# Substitutions in a helical minibinder against a Streptomyces plasmid stabilization protein

The starting design was a 68-residue minibinder that laid two helices across a mostly helical face of a plasmid stabilization protein from Streptomyces. All structures and binding effects described here were computed, and none was measured in a laboratory.

Target sequence: MSYRIELEPAALNAAARFLKEDPVGLKTVFDALDALAQEPRPGNSSAFGAYRRLRIGPYRALYEVDDETVRVIVLHLGRTQA

Starting binder: GEKEEERRRLQRNLGTFLSLAEKGKRTKAAARASGSASGPLILAVAKEFSRRLDIIIAVTRRRLRALQ

Here is the predicted structure of the unmutated complex.
């Protein structure tokens, strides 16, 4: 079963900023998001209320798994400050 | 109604996505012009970003068409 990965506008706006600021890091984020297609609840994620949160180095993705429509909806991308 | 509200939401999203597509295009152009060692990696990531935008733009246009 392969989930479709969809990014909401806020997540895409954040990705555009990270493309400018940290393109290497953004590549790692996209790879991790693509991996959700095969496993939407990986070991580097945890439940966060009605959503899930994925840890990718200094990045965090807030997402929702919709098993009925076989989709992962990425609502927000954030980056922790060092 | 709700259908009209959804249509306006999709139109706003489409505008945002098209604006982001232009930024991706500028990033690709800058990466191609760069002499730095990181240029090829930046270009690859910008291409991936643009591919994701193209898909979402197409989906958004299809959803708008279905509401007409």
């Amino acid at each position: 079963m392969s989930y479709r990965i969809e990014l909401e506008p806020a997540a895409l706006n954040a990705a555009a900023r990270f493309l400018k600021e940290d393109p290497v890091g953004l590549k790692t984020v996209f790879d991790a998001l693509d991996a959700l297609a095969q496993e939407p609840r990986p070991g580097n994620s945890s439940a966060f209320g009605a959503y899930r949160r994925l840890r990718i180095g200094p990045y965090r993705a807030l997402y929702e798994v919709d098993d009925e429509t076989v989709r992962v909806i990425v609502l927000h991308l954030g980056r922790t400050q060092a | 109604g709700e259908k009209e509200e959804e249509r306006r939401r999709l139109q706003r999203n489409l505008g945002t996505f098209l604006s982001l597509a232009e930024k991706g295009k500028r990033t690709k152009a800058a990466a191609r012009a760069s002499g730095s060692a990181s240029g090829p990696l930046i270009l690859a990531v910008a291409k991936e970003f643009s591919r994701r935008l193209d898909i979402i733009i197409a989906v958004t246009r299809r959803r708008l068409r279905a509401l007409q």

On the binder's first helix, Asn13, Phe17, Leu20 and Thr27 followed a strip formed by target Pro9, Leu12, Asn13 and Leu19. On its second helix, Val45 and Phe49 covered a hydrophobic patch around target Leu19 and Phe30, with the binder's Leu41, Ile42 and Ala46 making smaller contacts. Binder Arg52 paired with target Asp34, while binder Glu48 and Arg63 each sat near like charges.

Each trial made substitutions in the parent sequence, meaning the best binder up to that point.

## Trial 1: Leu20Phe and Glu48Asp

Binder Leu20 rested against target Leu12 and Asn13, and binder Glu48 touched target Phe30 near the acidic Asp31 and Asp34. With both replaced, the design ranked lower and could not be placed reliably on the target. Phenylalanine may have been too bulky, while aspartate kept the negative charge with less chain to cover the target's ring. Either could have been responsible.

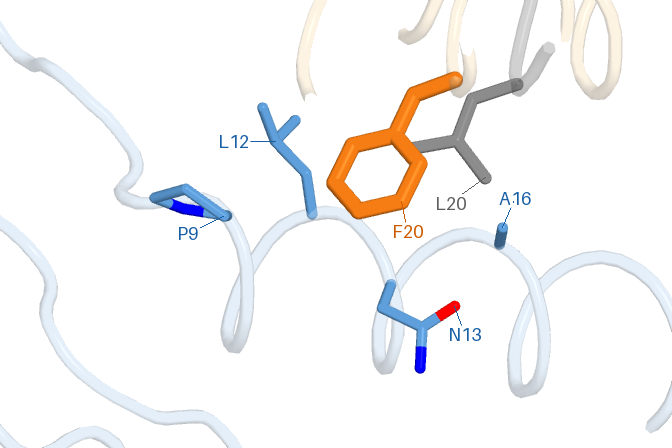
Leu20Phe near target Pro9, Leu12, Asn13 and Ala16, with the old side chain gray, the new one orange and target residues blue. Only one of the repeated predictions is pictured each time, with dashes for its possible hydrogen bonds; only those that persist from model to model count as bonds in the text.

## Trial 2: Arg52Lys

Arg52, on the binder's second helix, lay against target Phe30 and formed a salt bridge with target Asp34. Predicted affinity rose sharply with lysine, and this variant became the parent sequence. Lys52 kept both interactions, while binder Val45 lost its contact with target Lys27. The smaller charged group may have fitted more comfortably, but the contacts do not explain so large a gain.

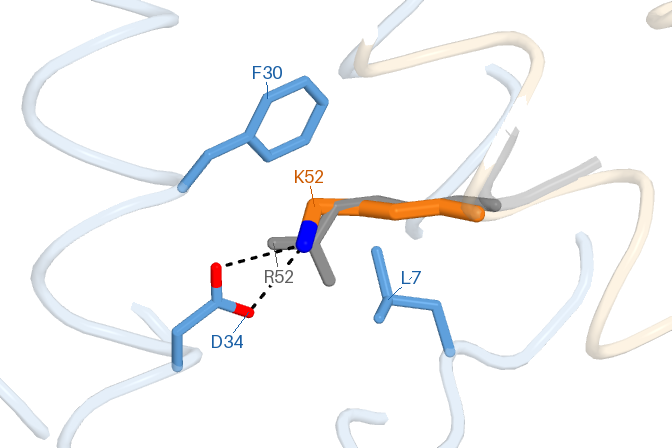
Arg52Lys beside target Leu7, Phe30 and Asp34.

## Trial 3: Arg9Phe and Leu53Met

Binder Arg9 only grazed target Glu8, whereas binder Leu53 sat against target Leu12. The pair of substitutions was predicted to destabilize the complex severely, and no dependable binding arrangement emerged. A longer, more flexible methionine might have fitted poorly against the target leucine, although this trial alone could not separate the two changes.

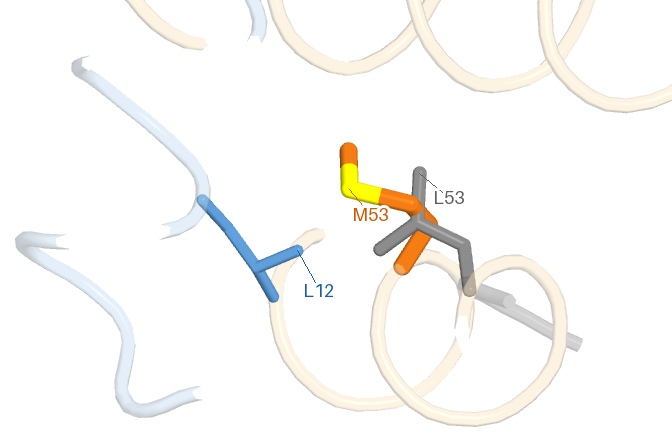
Leu53Met next to target Leu12.

## Trial 4: Asn13Met and Phe49Ile

Binder Asn13 touched target Pro9, and the ring of binder Phe49 spanned target Ala15, Ala16, Leu19 and Phe30. The modelled interaction got much weaker, leaving the binder's position uncertain. Isoleucine probably could not cover the same area as an aromatic ring, but the loss could equally have come from replacing the asparagine.

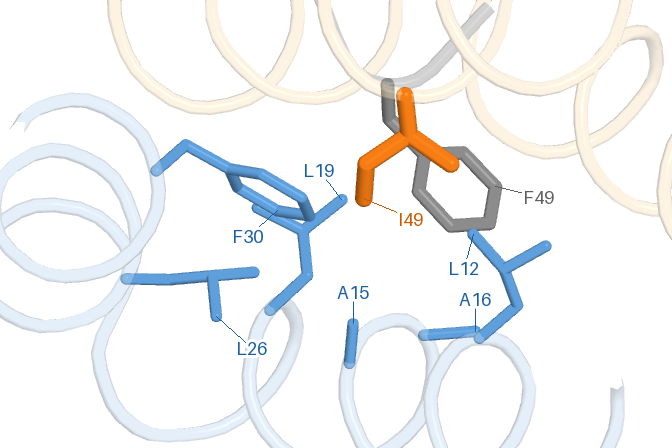
Phe49Ile among target Leu12, Ala15, Ala16, Leu19, Leu26 and Phe30.

## Trial 5: Lys3Glu and Phe17Leu

On the binder's first helix, Lys3 had no lasting contact with the target, while Phe17 covered target Pro9 and Leu12. Predicted affinity was essentially unchanged, so the parent sequence was retained.

Binder Leu17 reached only target Pro9, but binder Phe49 picked up target Leu12, and binder Val45 gained target Lys27 and Phe30. The salt bridge from binder Arg63 to target Glu6 disappeared. The extra packing from the second helix may have made up for the smaller side chain.

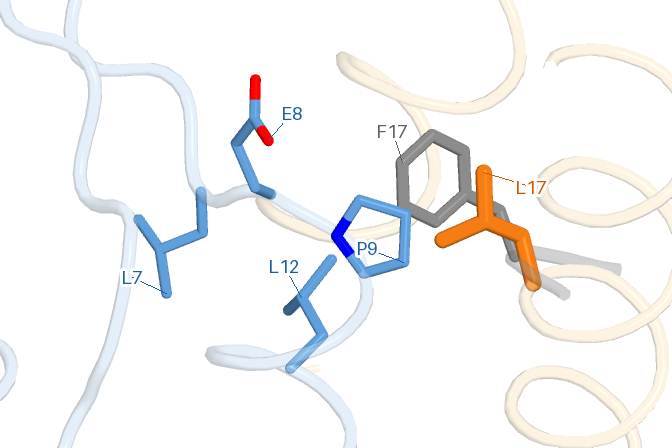
Phe17Leu with target Leu7, Glu8, Pro9 and Leu12.

## Trial 6: Thr27Tyr

Thr27, a small residue on the binder's first helix, leaned on target Leu19. The tyrosine variant ranked far lower and had no well-defined position on the target. Binder Val45, Ala46 and Phe49 already surrounded the same leucine, so there was probably little room for a large ring.

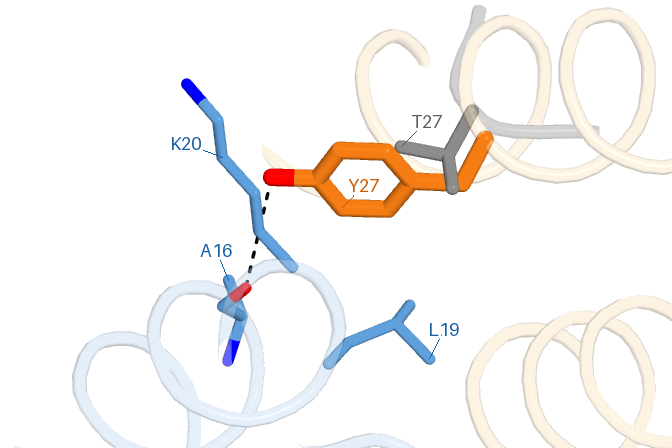
Thr27Tyr near target Ala16, Leu19 and Lys20.

## Trial 7: Asn13Tyr and Arg63Lys

Binder Asn13 lay against target Pro9, and binder Arg63 formed a salt bridge with target Glu6 close to target Arg71. Predicted affinity fell steeply, and the complex was too uncertain to read new contacts from. Lysine preserved the positive charge, making the bulky tyrosine the more drastic change and a plausible cause, though it was not tested alone.

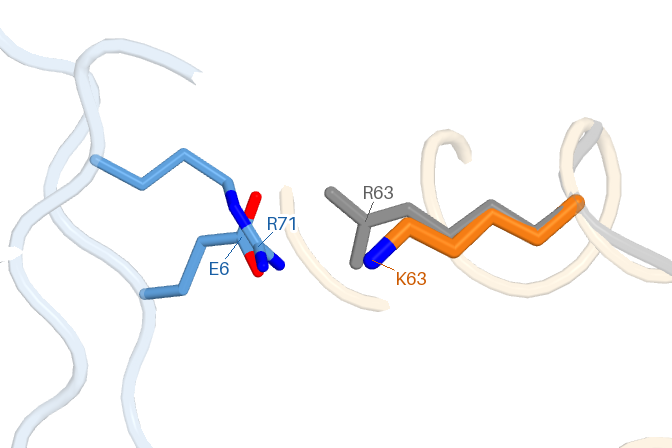
Arg63Lys near target Glu6 and Arg71, with the variant superimposed on the earlier design's pose.

## Trial 8: Lys23Val and Leu53Val

Binder Lys23 made no consistent target contact, and binder Leu53 touched target Leu12. With valine at both positions, the modelled interaction got stronger, and both substitutions were carried forward.

Binder Val23 brushed target Ala16, binder Val53 still met target Leu12, and binder Val45 gained contact with target Phe30. Compact hydrophobic side chains may have let the helices settle better onto the target, but the credit belongs to the pair.

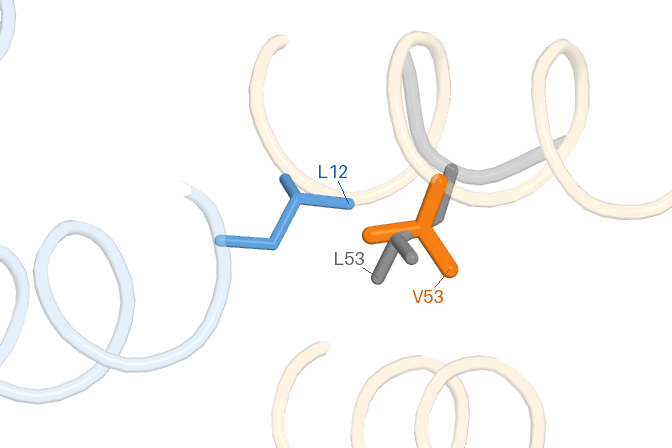
Leu53Val beside target Leu12.

## Trial 9: Thr27Val and Ala46Ile

Binder Thr27 and Ala46 met target Leu19 from different helices. Predicted affinity was far lower after they were replaced, and no trustworthy placement was found. Valine is close to threonine in size but lacks its hydroxyl, while isoleucine is much larger than alanine. Crowding around the target leucine is a reasonable guess, although losing the hydroxyl may also have mattered.

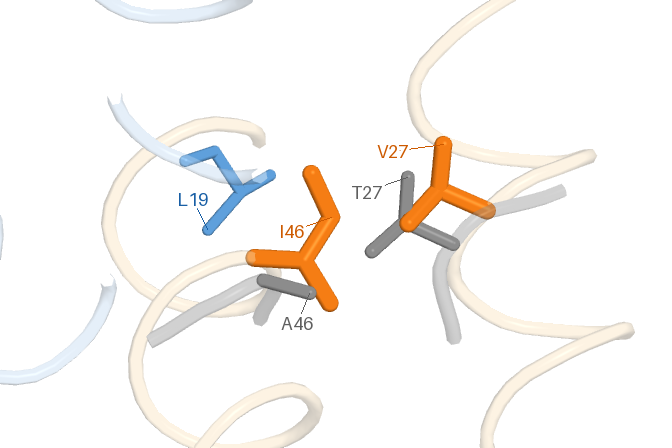
Ala46Ile and Thr27Val around target Leu19.

## Trial 10: Glu48Ile and Val59Pro

Binder Glu48 touched target Phe30 while sitting near the like-charged target Asp34, and binder Val59 just reached target Glu6. Together, the substitutions were predicted to destabilize the complex.

Binder Ile48 lay against target Lys27 and Phe30, but binder Pro59 had no persistent contact. Binder Ile56 and Arg63 both lost hold of target Glu6, and binder Arg62 moved away from target Arg4. Proline cannot donate a backbone hydrogen bond, so it may have distorted the second helix and masked any benefit from removing the negative charge.

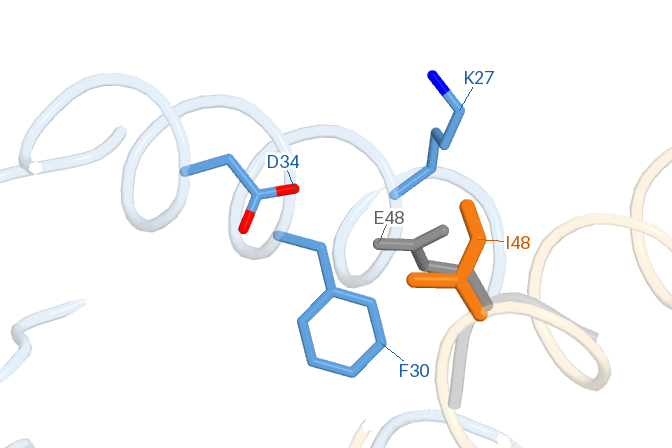
Glu48Ile with target Lys27, Phe30 and Asp34.

## Trial 11: Leu20Tyr

Binder Leu20, nestled against target Leu12 and Asn13, was this time changed alone. The design ranked much lower, with no convincing bound arrangement. Together with the phenylalanine variant in trial 1, this suggested that the site suited a branched aliphatic side chain better than a large, rigid ring.

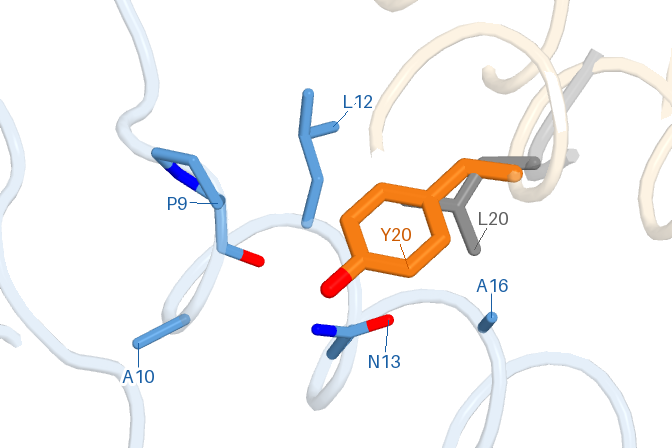
Leu20Tyr overlaid on the earlier design's pose, near target Pro9, Ala10, Leu12, Asn13 and Ala16.

## Trial 12: Asn13Met

In the parent sequence, binder Asn13 still rested on target Pro9. Methionine caused a large fall in predicted affinity. It made no stable target contact, and binder Glu48 and Arg62 no longer lay near the like charges of target Asp34 and Arg4, respectively.

The short, polar asparagine apparently fitted beside the proline in a way that larger residues did not. Replacing it could therefore have been enough to account for trials 4 and 7.

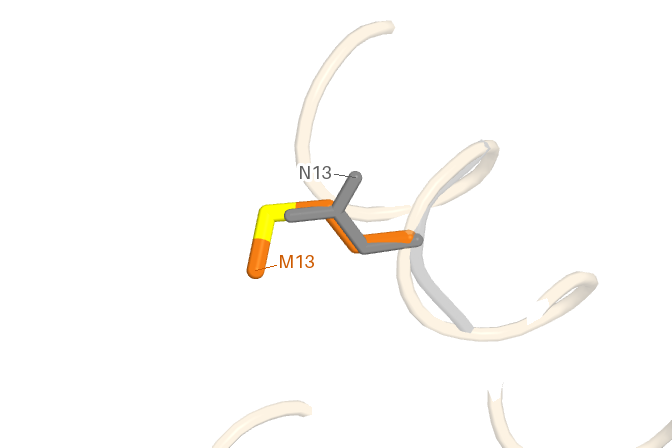
Asn13Met with the old binder laid onto the new pose and no target residue close enough to be drawn.

## Trial 13: Ile56Ala

Ile56, on the binder's second helix, pressed against Glu6 on a target strand. Trimming it to alanine was predicted to stabilize the complex, and the substitution joined the parent sequence. Binder Ala56 made only light contact with target Leu7 and Leu12. The gain may have come from removing a bulky hydrophobic group beside a carboxylate, which prefers water or polar partners.

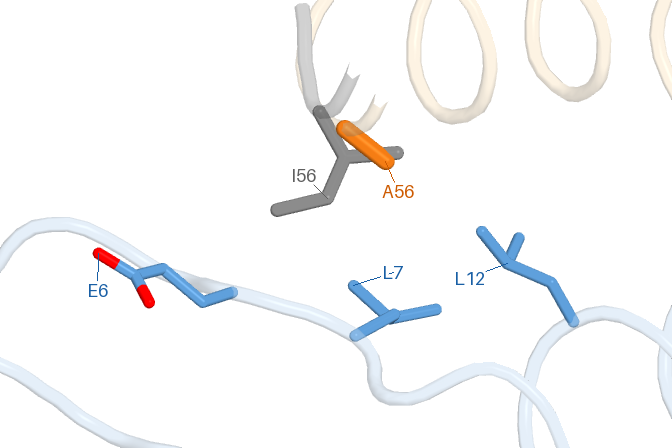
Ile56Ala near target Glu6, Leu7 and Leu12.

## Trial 14: Phe17Leu and Phe49Met

Binder Phe17 covered target Glu8, Pro9 and Leu12, and binder Phe49 covered target Ala15, Ala16, Leu19 and Phe30. Without the two rings, the modelled interaction got weaker.

Binder Met49 kept the same partners, but binder Leu17 held only target Pro9. Binder Thr27 and Ala46 lost target Leu19, while binder Lys52 gained target Leu7. Since Phe17Leu had been tolerated in trial 5, the flexible methionine was the likelier cause, although the surrounding sequence differed.

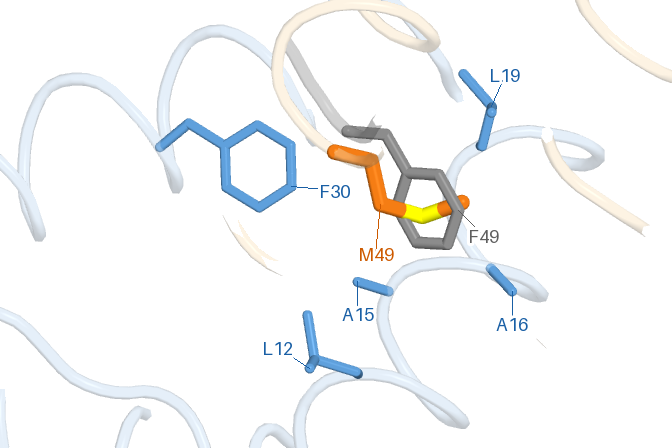
Phe49Met among target Leu12, Ala15, Ala16, Leu19 and Phe30.

## Trial 15: Ile42Lys

Ile42, early in the binder's second helix, sat on target Pro23. Lysine left predicted affinity far lower and the binding geometry unresolved. A proline ring offers a nonpolar surface, so the substitution probably traded a snug hydrophobic contact for a charge with no partner.

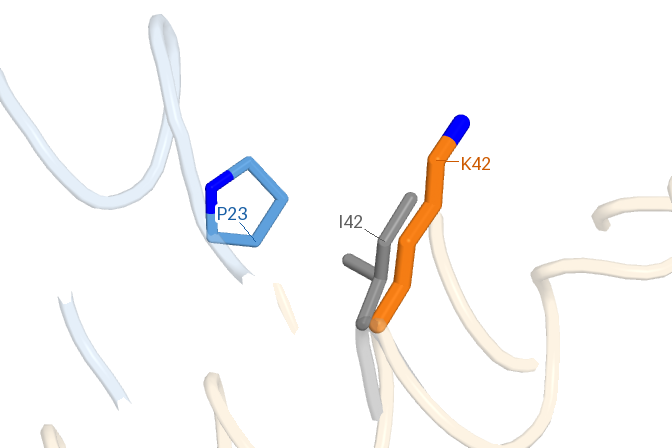
Ile42Lys beside target Pro23, with the variant placed on the earlier design's pose.

## Trial 16: Arg63Tyr

Binder Arg63 had both a salt bridge with target Glu6 and a like-charged neighbour in target Arg71. The tyrosine variant ranked about level with the parent sequence and was not kept. Tyr63 lay against the target glutamate and hydrogen-bonded to both target residues. Those bonds and the relief of repulsion may have balanced the lost salt bridge.

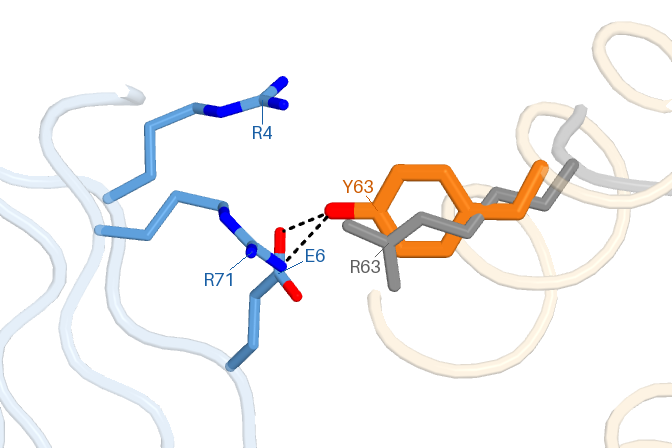
Arg63Tyr with target Arg4, Glu6 and Arg71.

## Trial 17: Arg9Phe and Arg63Tyr

Binder Arg9 lightly touched target Glu8, while binder Arg63 paired with target Glu6 near target Arg71. Predicted affinity hardly moved, and the parent sequence stayed in place. Binder Phe9 found no regular partner, and binder Tyr63 again hydrogen-bonded to target Glu6 and Arg71. The tolerance of Arg9Phe here pointed to Leu53Met as the likelier problem in trial 3.

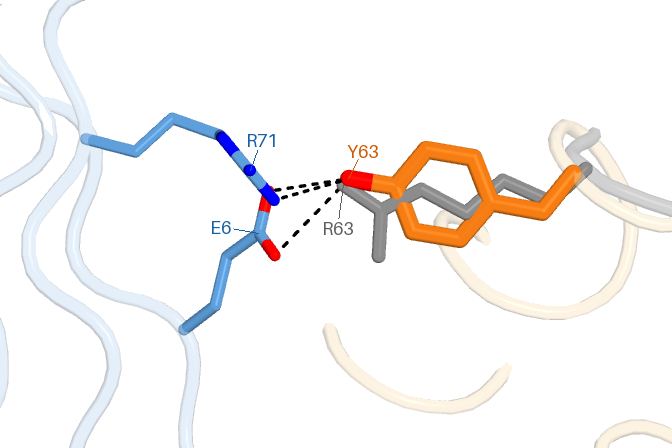
Arg63Tyr beside target Glu6 and Arg71.

## Trial 18: Arg63Asp

This substitution reversed the charge of binder Arg63, the partner of target Glu6 and neighbour of target Arg71. The modelled interaction stayed about as strong, and the change was not adopted. Asp63 made no sustained target contact, suggesting that this position contributed little overall.

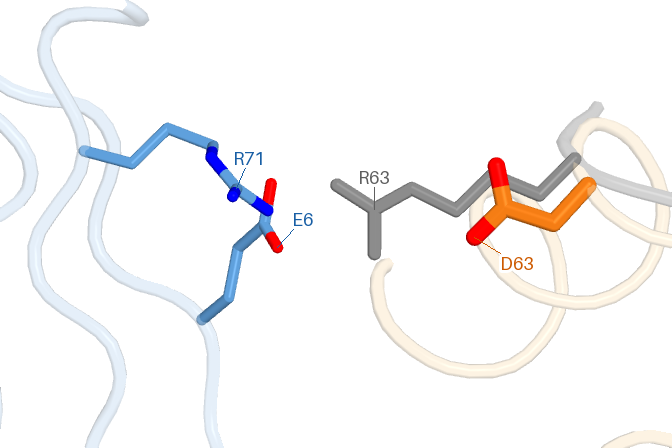
Arg63Asp with target Glu6 and Arg71.

## The final design and what the target favored

The best design came from trial 13 and carried Lys23Val, Arg52Lys, Leu53Val and Ile56Ala. It ranked far higher than the starting design, and its interface was predicted with confidence.

Final binder: GEKEEERRRLQRNLGTFLSLAEVGKRTKAAARASGSASGPLILAVAKEFSRKVDIAIAVTRRRLRALQ

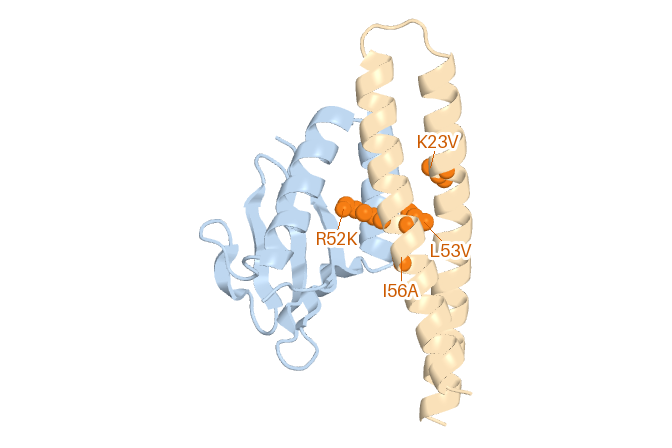
The whole final complex, with the target pale blue, the binder pale orange and side chains that differ from the start as orange spheres.

The predictions favored a close hydrophobic fit over target Pro9, Leu12, Leu19, Pro23 and Phe30. On the binder, that meant leucine at 20, isoleucine at 42, Val45 and probably an aromatic Phe49 over the central patch, and small residues at 27 and 46. Binder position 13 did best as asparagine, while 17 appeared to tolerate leucine in one setting.

Smaller side chains featured in every predicted gain: lysine at binder position 52 against target Phe30 and Asp34, valines together at 23 and 53, and alanine at 56. Binder position 63 accepted positive, negative or aromatic residues. The predictions argued against rings at binder positions 20 and 27, larger residues at 13 and lysine at 42. With less certainty, because these came in pairs, they also disfavored extra bulk at 46, methionine at 49 or 53, and proline within the second helix.